# Fitting a helical minibinder to a MarR family transcriptional regulator

The site on this bacterial MarR family transcriptional regulator mixes arginines and acidic residues with aromatic rings, valines and prolines, spread over helices, strands and loops. A binder has to cover the nonpolar surface without paying too much to strip water from the neighbouring charges.

Target sequence: MREHIGPTPTPALCARFHRASELIGRRWTGAIIFVLLKSRCRFATLRDAIPDITDRMLCERLQELEQEGIVDRTVVPETPVRVEYALTRKGRALAAAVDAIVEWAHKWVEVDAPAAQPAKTRRLRRRA

Starting design, a 73-residue minibinder: SREEYVREAEELLRDAPPDEAAEFLAEMIRYLRETGDYELAARLMIFVDEGAPPEEVLAELRRIAREMREELQ

Predicted structure:
């Protein structure tokens, strides 16, 4: 009898998990959800909150998230007119998953120094 | 079709009153995003974020419609 070999089924990939992970794992998508979990946002506010995203990419990702029923876009007929983005009930349900990823990331993920930091404040500083 | 949309948009926007600016805005944003014109859609959304009054929103919508027409030619 082979040691510790019984009828061990091969793990099957859950199709729903696979689709969800590919959606959330697309570039920028997690960042957009993270920011909107804090508050509803206008487009420019959302873009400013996410370093290096382009206008085109943000618009495209928001369209995809709307199609998935995760984000709502509202045009508020006021003066001045406003366009706002917010998570749906489906989108807000991702909060627990996002929190778990954040907790995991704080323990296991290293990041580079903040990109595009300003030049040092004193360029003429004497070296010690 | 794109040609039909642009023609109708220019006609409707020409006489659009300021109190309908939000309705025209919502429709054009929907159209631009559905057709993959994400740069134009983002331009419009950023323009509105600056707090433009209804007349300026309508003017921007007319400019975008004209640009789309010129690209078809």
């Amino acid at each position: 009898m082979r040691e510790h070999i019984g009828p061990t089924p091969t793990p099957a990939l859950c199709a729903r998990f696979h689709r969800a992970s590919e959606l959330i794992g697309r570039r920028w998508t997690g960042a957009i959800i993270f920011v909107l979990l804090k508050s509803r946002c206008r487009f420019a506010t959302l873009r400013d909150a996410i370093p290096d995203i382009t206008d085109r990419m943000l618009c495209e990702r928001l369209q995809e998230l709307e199609q998935e029923g995760i984000v709502d876009r509202t045009v508020v007929p006021e003066t001045p007119v406003r366009v706002e983005y917010a998570l749906t009930r489906k989108g807000r349900a991702l909060a627990a998953a996002v929190d778990a990823i954040v907790e995991w990331a704080h323990k296991w993920v290293e990041v580079d120094a903040p990109a595009a930091q300003p030049a040092k404040t004193r360029r003429l500083r004497r070296r010690a | 079709s794109r040609e039909e949309y642009v023609r109708e948009a220019e006609e409707l926007l020409r006489d659009a009153p300021p109190d309908e600016a939000a309705e025209f805005l919502a429709e054009m944003i929907r159209y631009l995003r559905e057709t993959g014109d994400y740069e134009l859609a983002a331009r419009l959304m950023i323009f509105v974020d600056e707090g433009a009054p209804p007349e300026e929103v309508l003017a921007e919508l007319r400019r975008i419609a004209r640009e789309m027409r010129e690209e078809l030619q």

All structures here are computed models, and all effects on binding are predicted from them rather than measured. Each candidate makes substitutions in the working design, the best binder so far, and replaces it only if predicted to bind better.

## A22F and I46T

Binder A22, in helix 2, rests on target P77, while I46, in helix 3, lies against target F43 and D55. With both substituted, the candidate is predicted to bind far worse. The modelling finds no reliable placement for it. Phenylalanine may crowd the proline, or threonine may cover too little surface, but the effects cannot be separated.

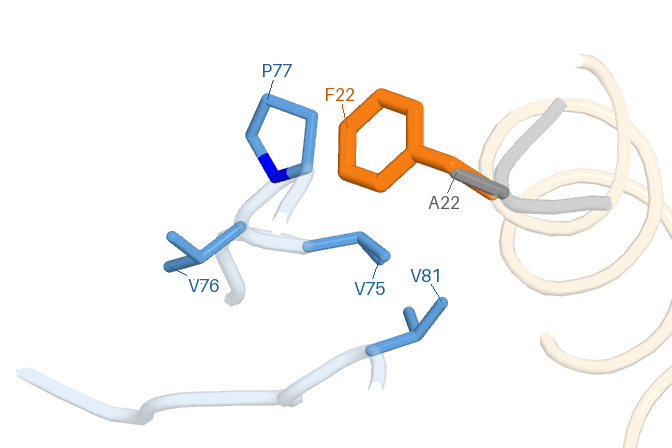
A22F near target V75, V76, P77 and V81, with the old side chain gray, the new one orange and target residues blue. In every panel, a dashed line is a polar contact in that particular model; the description keeps to bonds found in a majority of the models.

## R33Q and Y38F

Binder R33, in helix 2, touches target C59, hydrogen-bonds to Q63 and the L62 backbone, and forms a salt bridge with E66, while lying near the like-charged R73. Binder Y38, in helix 3, covers target R56, C59, E60 and Q63. This pair is predicted to bind far better and enters the working design.

Q33 stays against target C59 and Q63 and hydrogen-bonds to R73 and the C59 backbone. F38 retains target R56, C59 and E60. Relief of charge repulsion plausibly outweighs the lost salt bridge, and shedding the hydroxyl may make the ring easier to bury, though neither change is tested alone.

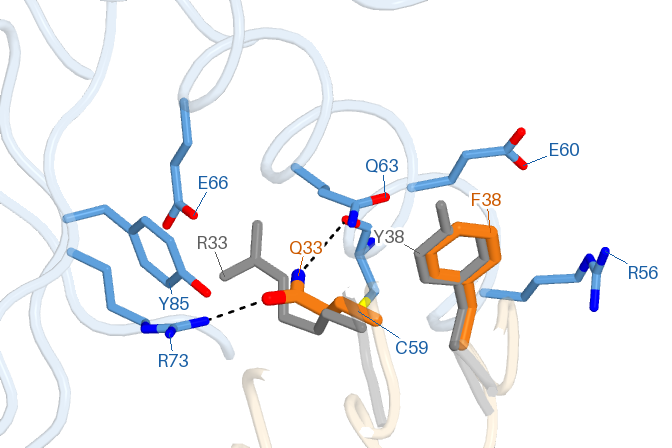
R33Q and Y38F among target R56, C59, E60, Q63, E66 and R73.

## R7D, F38S and V48L

Binder R7, in helix 1, has no consistent partner on the target. In helix 3, F38 covers target R56, C59 and E60, and V48 meets target V81 and R82. The candidate is predicted to bind far worse, and its position on the target is uncertain. Trading a broad ring for a small polar serine is one likely cause, but the other substitutions may contribute.

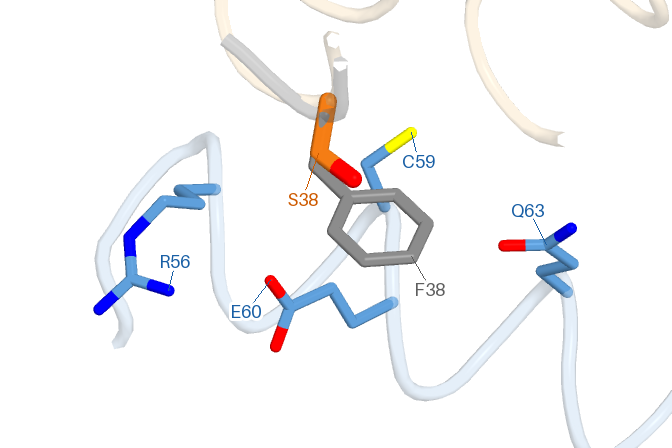
F38S beside target R56, C59, E60 and Q63.

## A26E and F38M

Binder A26, in helix 2, touches target V75, and F38 lies across target R56, C59 and E60. Predicted binding is about the same with these substitutions, so neither is kept. Both new residues retain the old partners. Methionine seems a workable nonpolar replacement for the ring, although opposing effects could be cancelling.

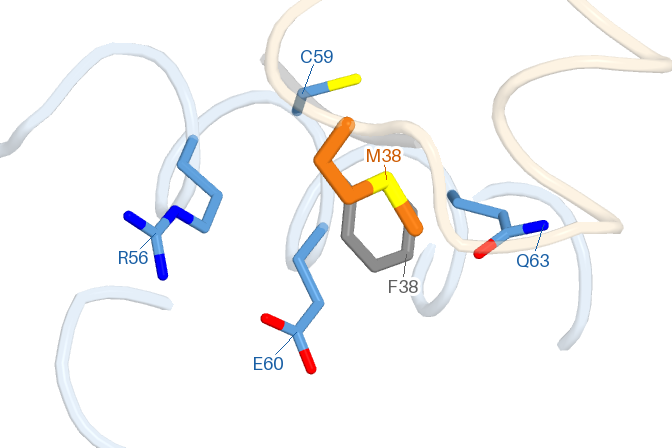
F38M with target R56, C59, E60 and Q63.

## F38W and V48I

Both substitutions enlarge helix 3 side chains: F38, on target R56, C59 and E60, and V48, on target V81 and R82. The result is predicted to bind worse.

W38 reaches target Q63, but I48 loses target V81, and binder Q33 loses its contacts with target C59 and its backbone hydrogen bond to Q63. The added bulk may disturb the neighbouring fit.

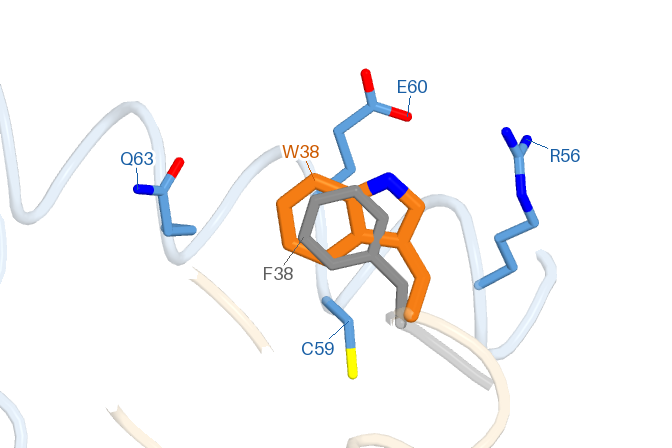
F38W near target R56, C59, E60 and Q63.

## A26D, R30K and I46N

In helix 2, binder A26 touches target V75 and R30 only grazes target R73. In helix 3, I46 lies against target F43 and D55. This candidate is predicted to bind better, and all three substitutions are carried forward.

D26 keeps target V75 and adds a salt bridge and a backbone hydrogen bond to R73. N46 stays on target F43 and hydrogen-bonds to R47 and D55. K30 remains marginal, and binder M45 loses target V83. The gain probably comes from giving target charges polar partners, although each substitution's share is unknown.

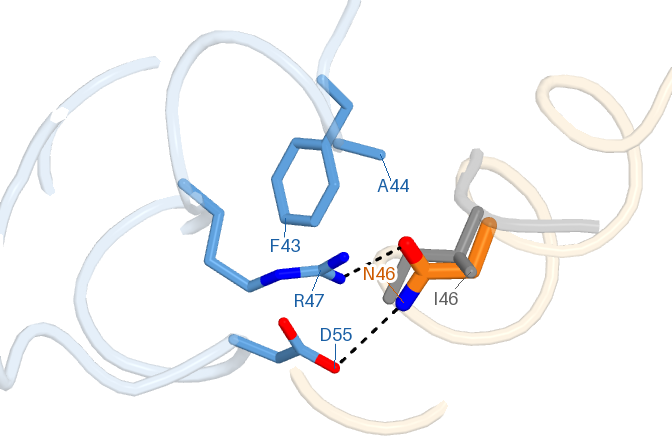
I46N with target F43, A44, R47 and D55.

## N46Y

Binder N46 rests on target F43 and links R47 and D55 through hydrogen bonds. With tyrosine there, the design is predicted to bind worse.

The ring touches target F43, A44, R47 and D55 and keeps a hydrogen bond to D55, but the bond to R47 disappears, as does the contact between binder M45 and target C59. Broader contact apparently does not make up for the compact amide's polar fit.

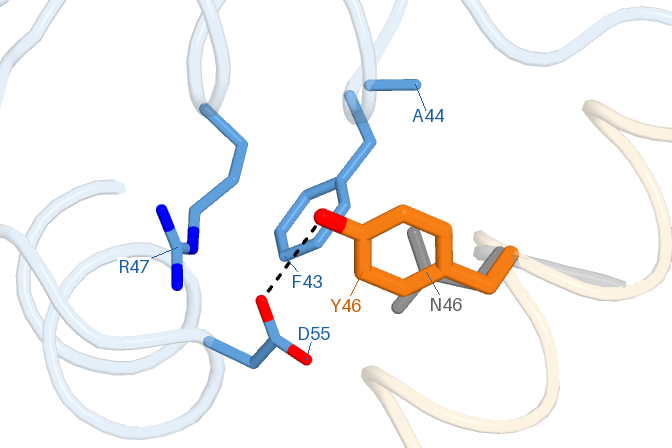
N46Y beside target F43, A44, R47 and D55.

## V48A

Binder V48 sits against target V81 and R82, where a loop joins a strand. The alanine variant is predicted to bind worse. A48 merely brushes target V81 and V83, which suggests that valine's methyl groups fill a space that alanine leaves open.

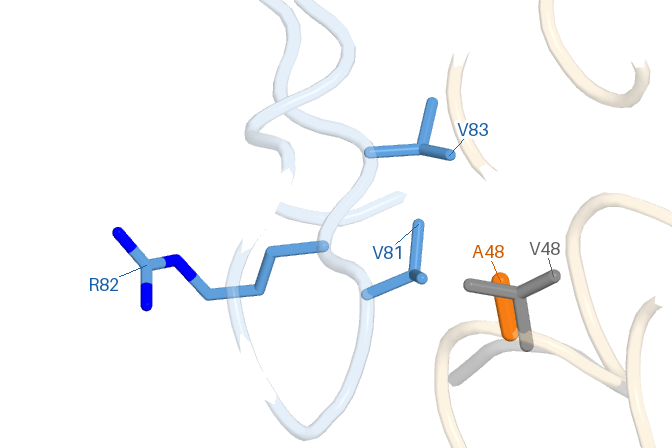
V48A near target V81, R82 and V83.

## I29D and P53L

Binder I29, in helix 2, lies along target R73, and the loop residue P53 just reaches target T79. The substituted design is predicted to bind far worse and has no dependable bound arrangement.

Although aspartate could in principle pair with arginine, it removes nonpolar surface and is less suited to a helix. Replacing proline may also alter the loop, and no contacts are available to decide between these explanations.

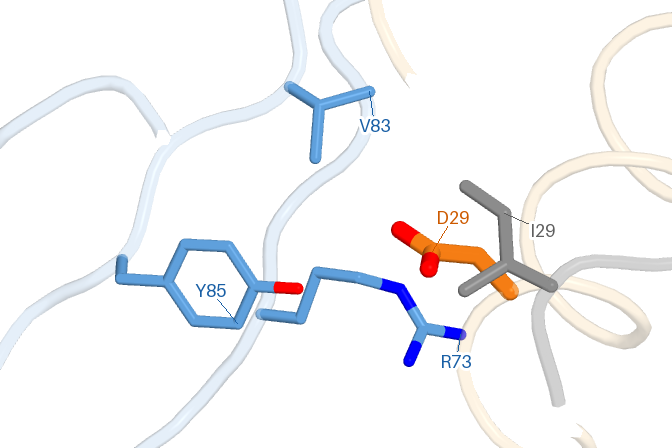
I29D with target R73, V83 and Y85, the variant superimposed on the earlier design's pose.

## Q33H, E34Q and F38I

Binder Q33 makes hydrogen bonds with target C59, Q63 and R73, while its helix 2 neighbour E34 skims Q63. In the working design, F38 now covers target R56, C59, E60 and Q63. Together the substitutions give a candidate predicted to bind far worse.

H33 only touches target Q63, Q34 has no lasting contact, and I38 misses Q63. Binder A42 exchanges target F43 for C59, and binder M45 and V48 lose target C59 and R82, respectively. Lost hydrogen bonds and a poorer seating of helix 3 could both contribute.

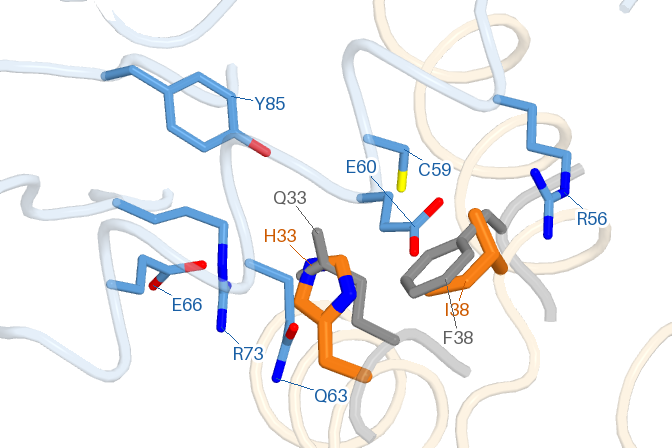
F38I and Q33H among target R56, C59, E60, Q63 and R73.

## G51L

Binder G51, in the loop after helix 3, makes only glancing contact with target P80. With leucine in its place, the design is predicted to bind worse.

L51 settles against P80, binder P18 gains target P77 and E78, and binder L25 gains target V83. However, binder V48, P54 and V57 lose target R82, T79 and V81, respectively. Glycine may permit a loop shape that supports more valuable contacts than those gained.

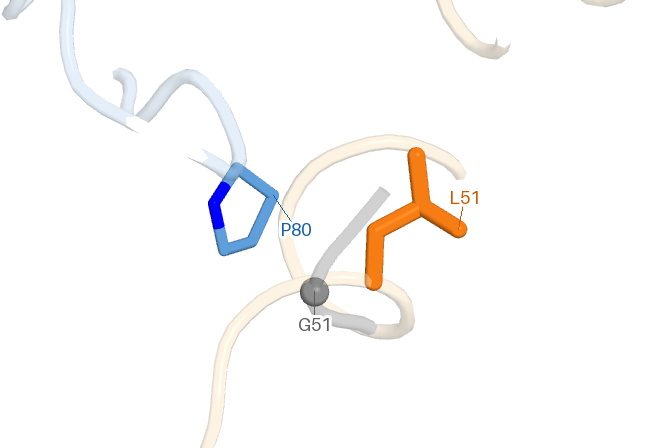
G51L beside target P80.

## L25E and A42V

Binder L25, in helix 2, touches target V75, and A42, in helix 3, sits against target F43 and D55. This pair is predicted to bind far worse.

The binder shifts on the target, leaving E25 without a regular partner and V42 on target C59. Binder E39, M45 and N46 lose target R56, Y85 and F43, respectively. Valine may be too large for alanine's niche, and glutamate may be ill suited to a nonpolar position.

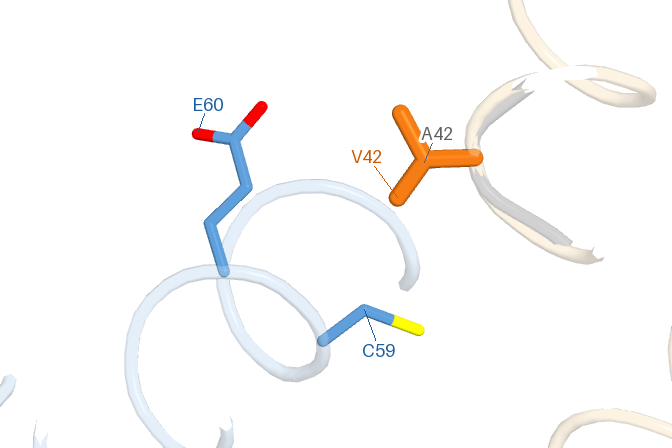
A42V near target C59 and E60, with the old binder superimposed on the new pose.

## D26L, Q33L and E34Q

Binder D26 pairs with target R73 and touches V75. Binder Q33 hydrogen-bonds with target C59, Q63 and R73, and E34 lies at the fringe of Q63. The triple substitution is predicted to bind far worse.

L26 retains only target V75, L33 retains only target Q63, and Q34 stays peripheral. Target R73 thus loses its polar partners at both 26 and 33, a plausible source of the penalty.

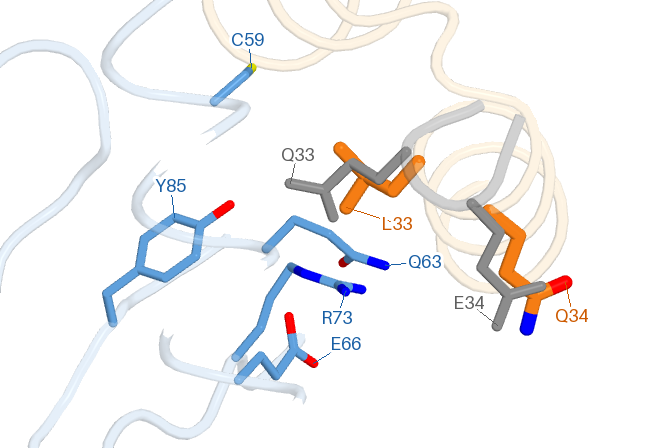
Q33L and E34Q with target C59, Q63, E66, R73 and Y85.

## Q33L

Here only binder Q33 changes, giving up an amide at its contact with target C59, Q63 and R73. The candidate is predicted to bind better and becomes the working design.

L33 lies against both C59 and Q63. Binder M45 trades target C59 for V83, while binder P54 and V57 lose target T79 and V81. Leucine may be cheaper to bury than glutamine, provided binder D26 still pairs with target R73. The preceding loss therefore points to D26L or E34Q, alone or in combination with L33, with the lost salt bridge the likelier cause.

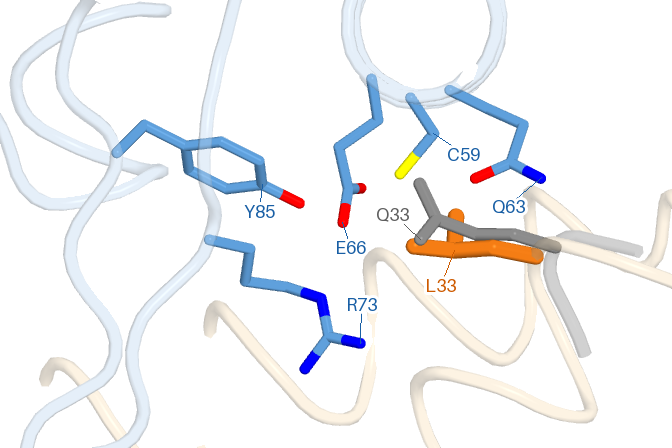
Q33L beside target C59, Q63, E66, R73 and Y85.

## E39D

Binder E39, in helix 3, leans on target R56. Shortening it to aspartate leaves predicted binding essentially unchanged, and E39 stays. D39 forms a salt bridge with R56, but competition from water may leave that pairing with little net value.

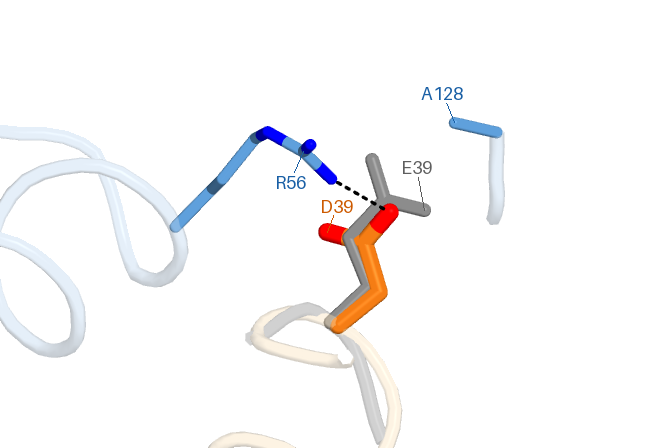
E39D with target R56 and A128.

## I29H, N46F and G51Y

Rings replace binder I29, which lies on target R73; N46, which touches target F43 and hydrogen-bonds to R47 and D55; and G51, at the edge of target P80. This candidate is predicted to bind far worse, and no trustworthy model of its interface emerges. Phenylalanine cannot reproduce the amide's hydrogen bonds, and earlier enlargements at 46 and 51 each lower predicted binding, so several penalties may combine.

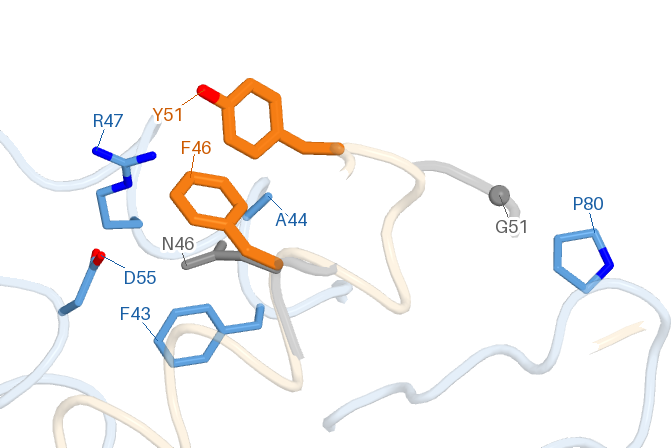
N46F and G51Y near target F43, A44, R47, D55 and P80.

## E34L, N46Y and G51S

Binder E34 and G51 lightly touch target Q63 and P80, respectively, while N46 bridges target R47 and D55 beside F43. With all three replaced, the design is predicted to bind far worse.

Y46 touches target F43 and A44 and bonds to D55, but again not to R47. S51 meets target P80, and L34 remains marginal. Binder L25 gains target V75, whereas binder D49 loses its hydrogen bond to the target F43 backbone. The depleted polar network probably matters, consistent with N46Y alone.

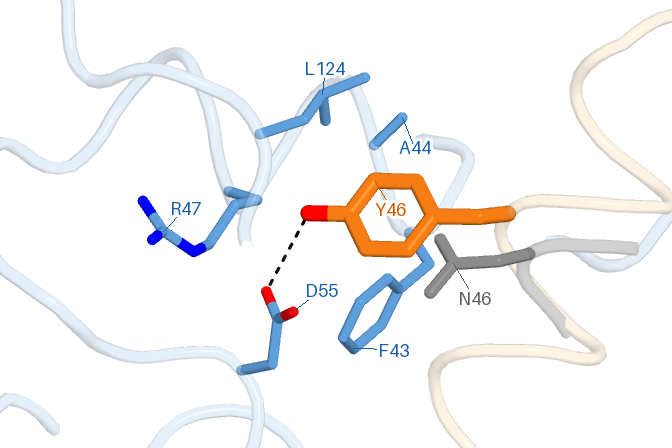
N46Y among target F43, A44, R47, D55 and L124.

## E39Q and N46P

Both positions lie in binder helix 3, with E39 against target R56 and N46 engaging target F43, R47 and D55. The pair is predicted to bind far worse and cannot be placed with confidence. Proline is the likelier culprit, since it disrupts helical hydrogen bonding and lacks a polar side chain, but E39Q is not tested separately.

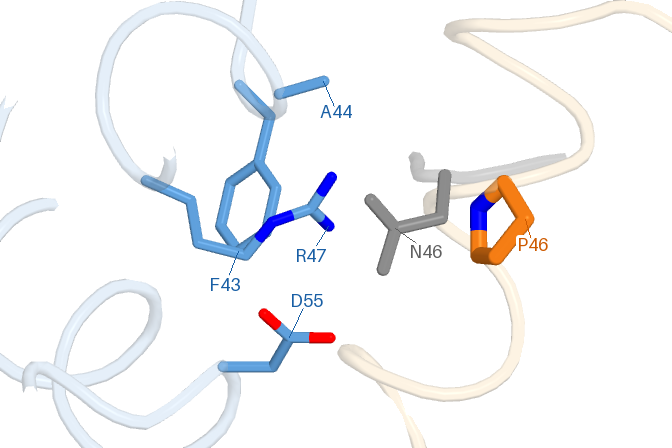
N46P with target F43, A44, R47 and D55.

## D49I and A52D

Binder D49, in helix 3, touches target R42 and A44 and hydrogen-bonds to the backbone of F43 and A44. The binder's loop residue A52 grazes target P80 and V81. This candidate is predicted to bind far worse, with no well-defined complex. Isoleucine cannot accept hydrogen bonds through its side chain, which may leave the target backbone unsatisfied, although the new charge at 52 could also interfere.

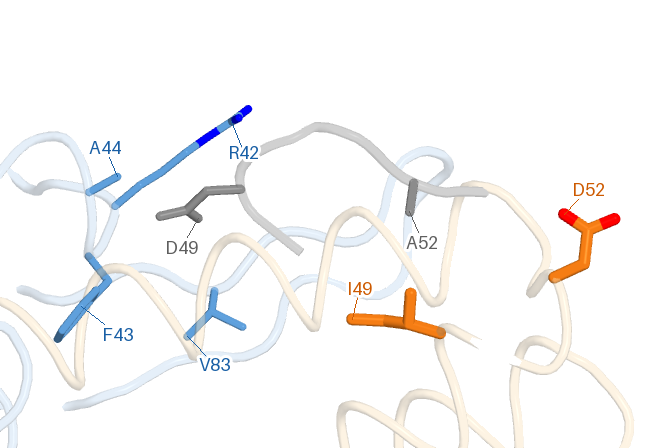
D49I and A52D with target R42, F43, A44 and V83, the variant superimposed on the earlier design's pose.

## The design with A26D, R30K, R33L, Y38F and I46N

The best design overall is the one produced by Q33L alone, and it carries these five substitutions relative to the start. It is predicted to bind far better than the starting design, and its interface is modelled with confidence.

Final sequence: SREEYVREAEELLRDAPPDEAAEFLDEMIKYLLETGDFELAARLMNFVDEGAPPEEVLAELRRIAREMREELQ

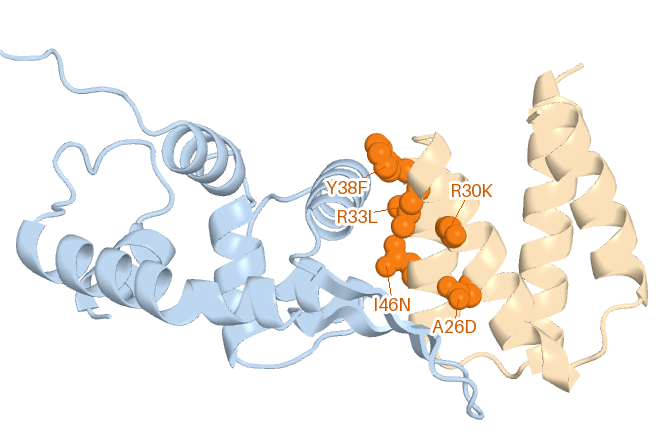
The final complex, with the target pale blue, the binder pale orange and side chains that differ from the start as orange spheres.

## What the target wants from a binder

On binder helix 2, the predictions favor an aspartate at 26 to pair with target R73 and, with that in place, a leucine at 33 against target C59 and Q63. Binder A22 and I29 supply nonpolar contact with target P77 and R73.

On helix 3, they favor phenylalanine, or possibly methionine, at 38 and valine at 48, with a small A42 and a nonpolar M45 beside target F43. Polar side chains suit positions with specific partners: asparagine at 46 for target R47 and D55, and aspartate at 49 for the backbone of target F43 and A44.

Single substitutions argue against tyrosine at 46, alanine at 48 and leucine in place of G51. Combined substitutions argue, less certainly, against bulk at 22 or 42, acids at 25 or 29, proline within helix 3 and arginine at 33 near target R73. Throughout, the predictions favor side chains that match their partners while preserving the surrounding fit, since an added contact alone does not ensure better predicted binding.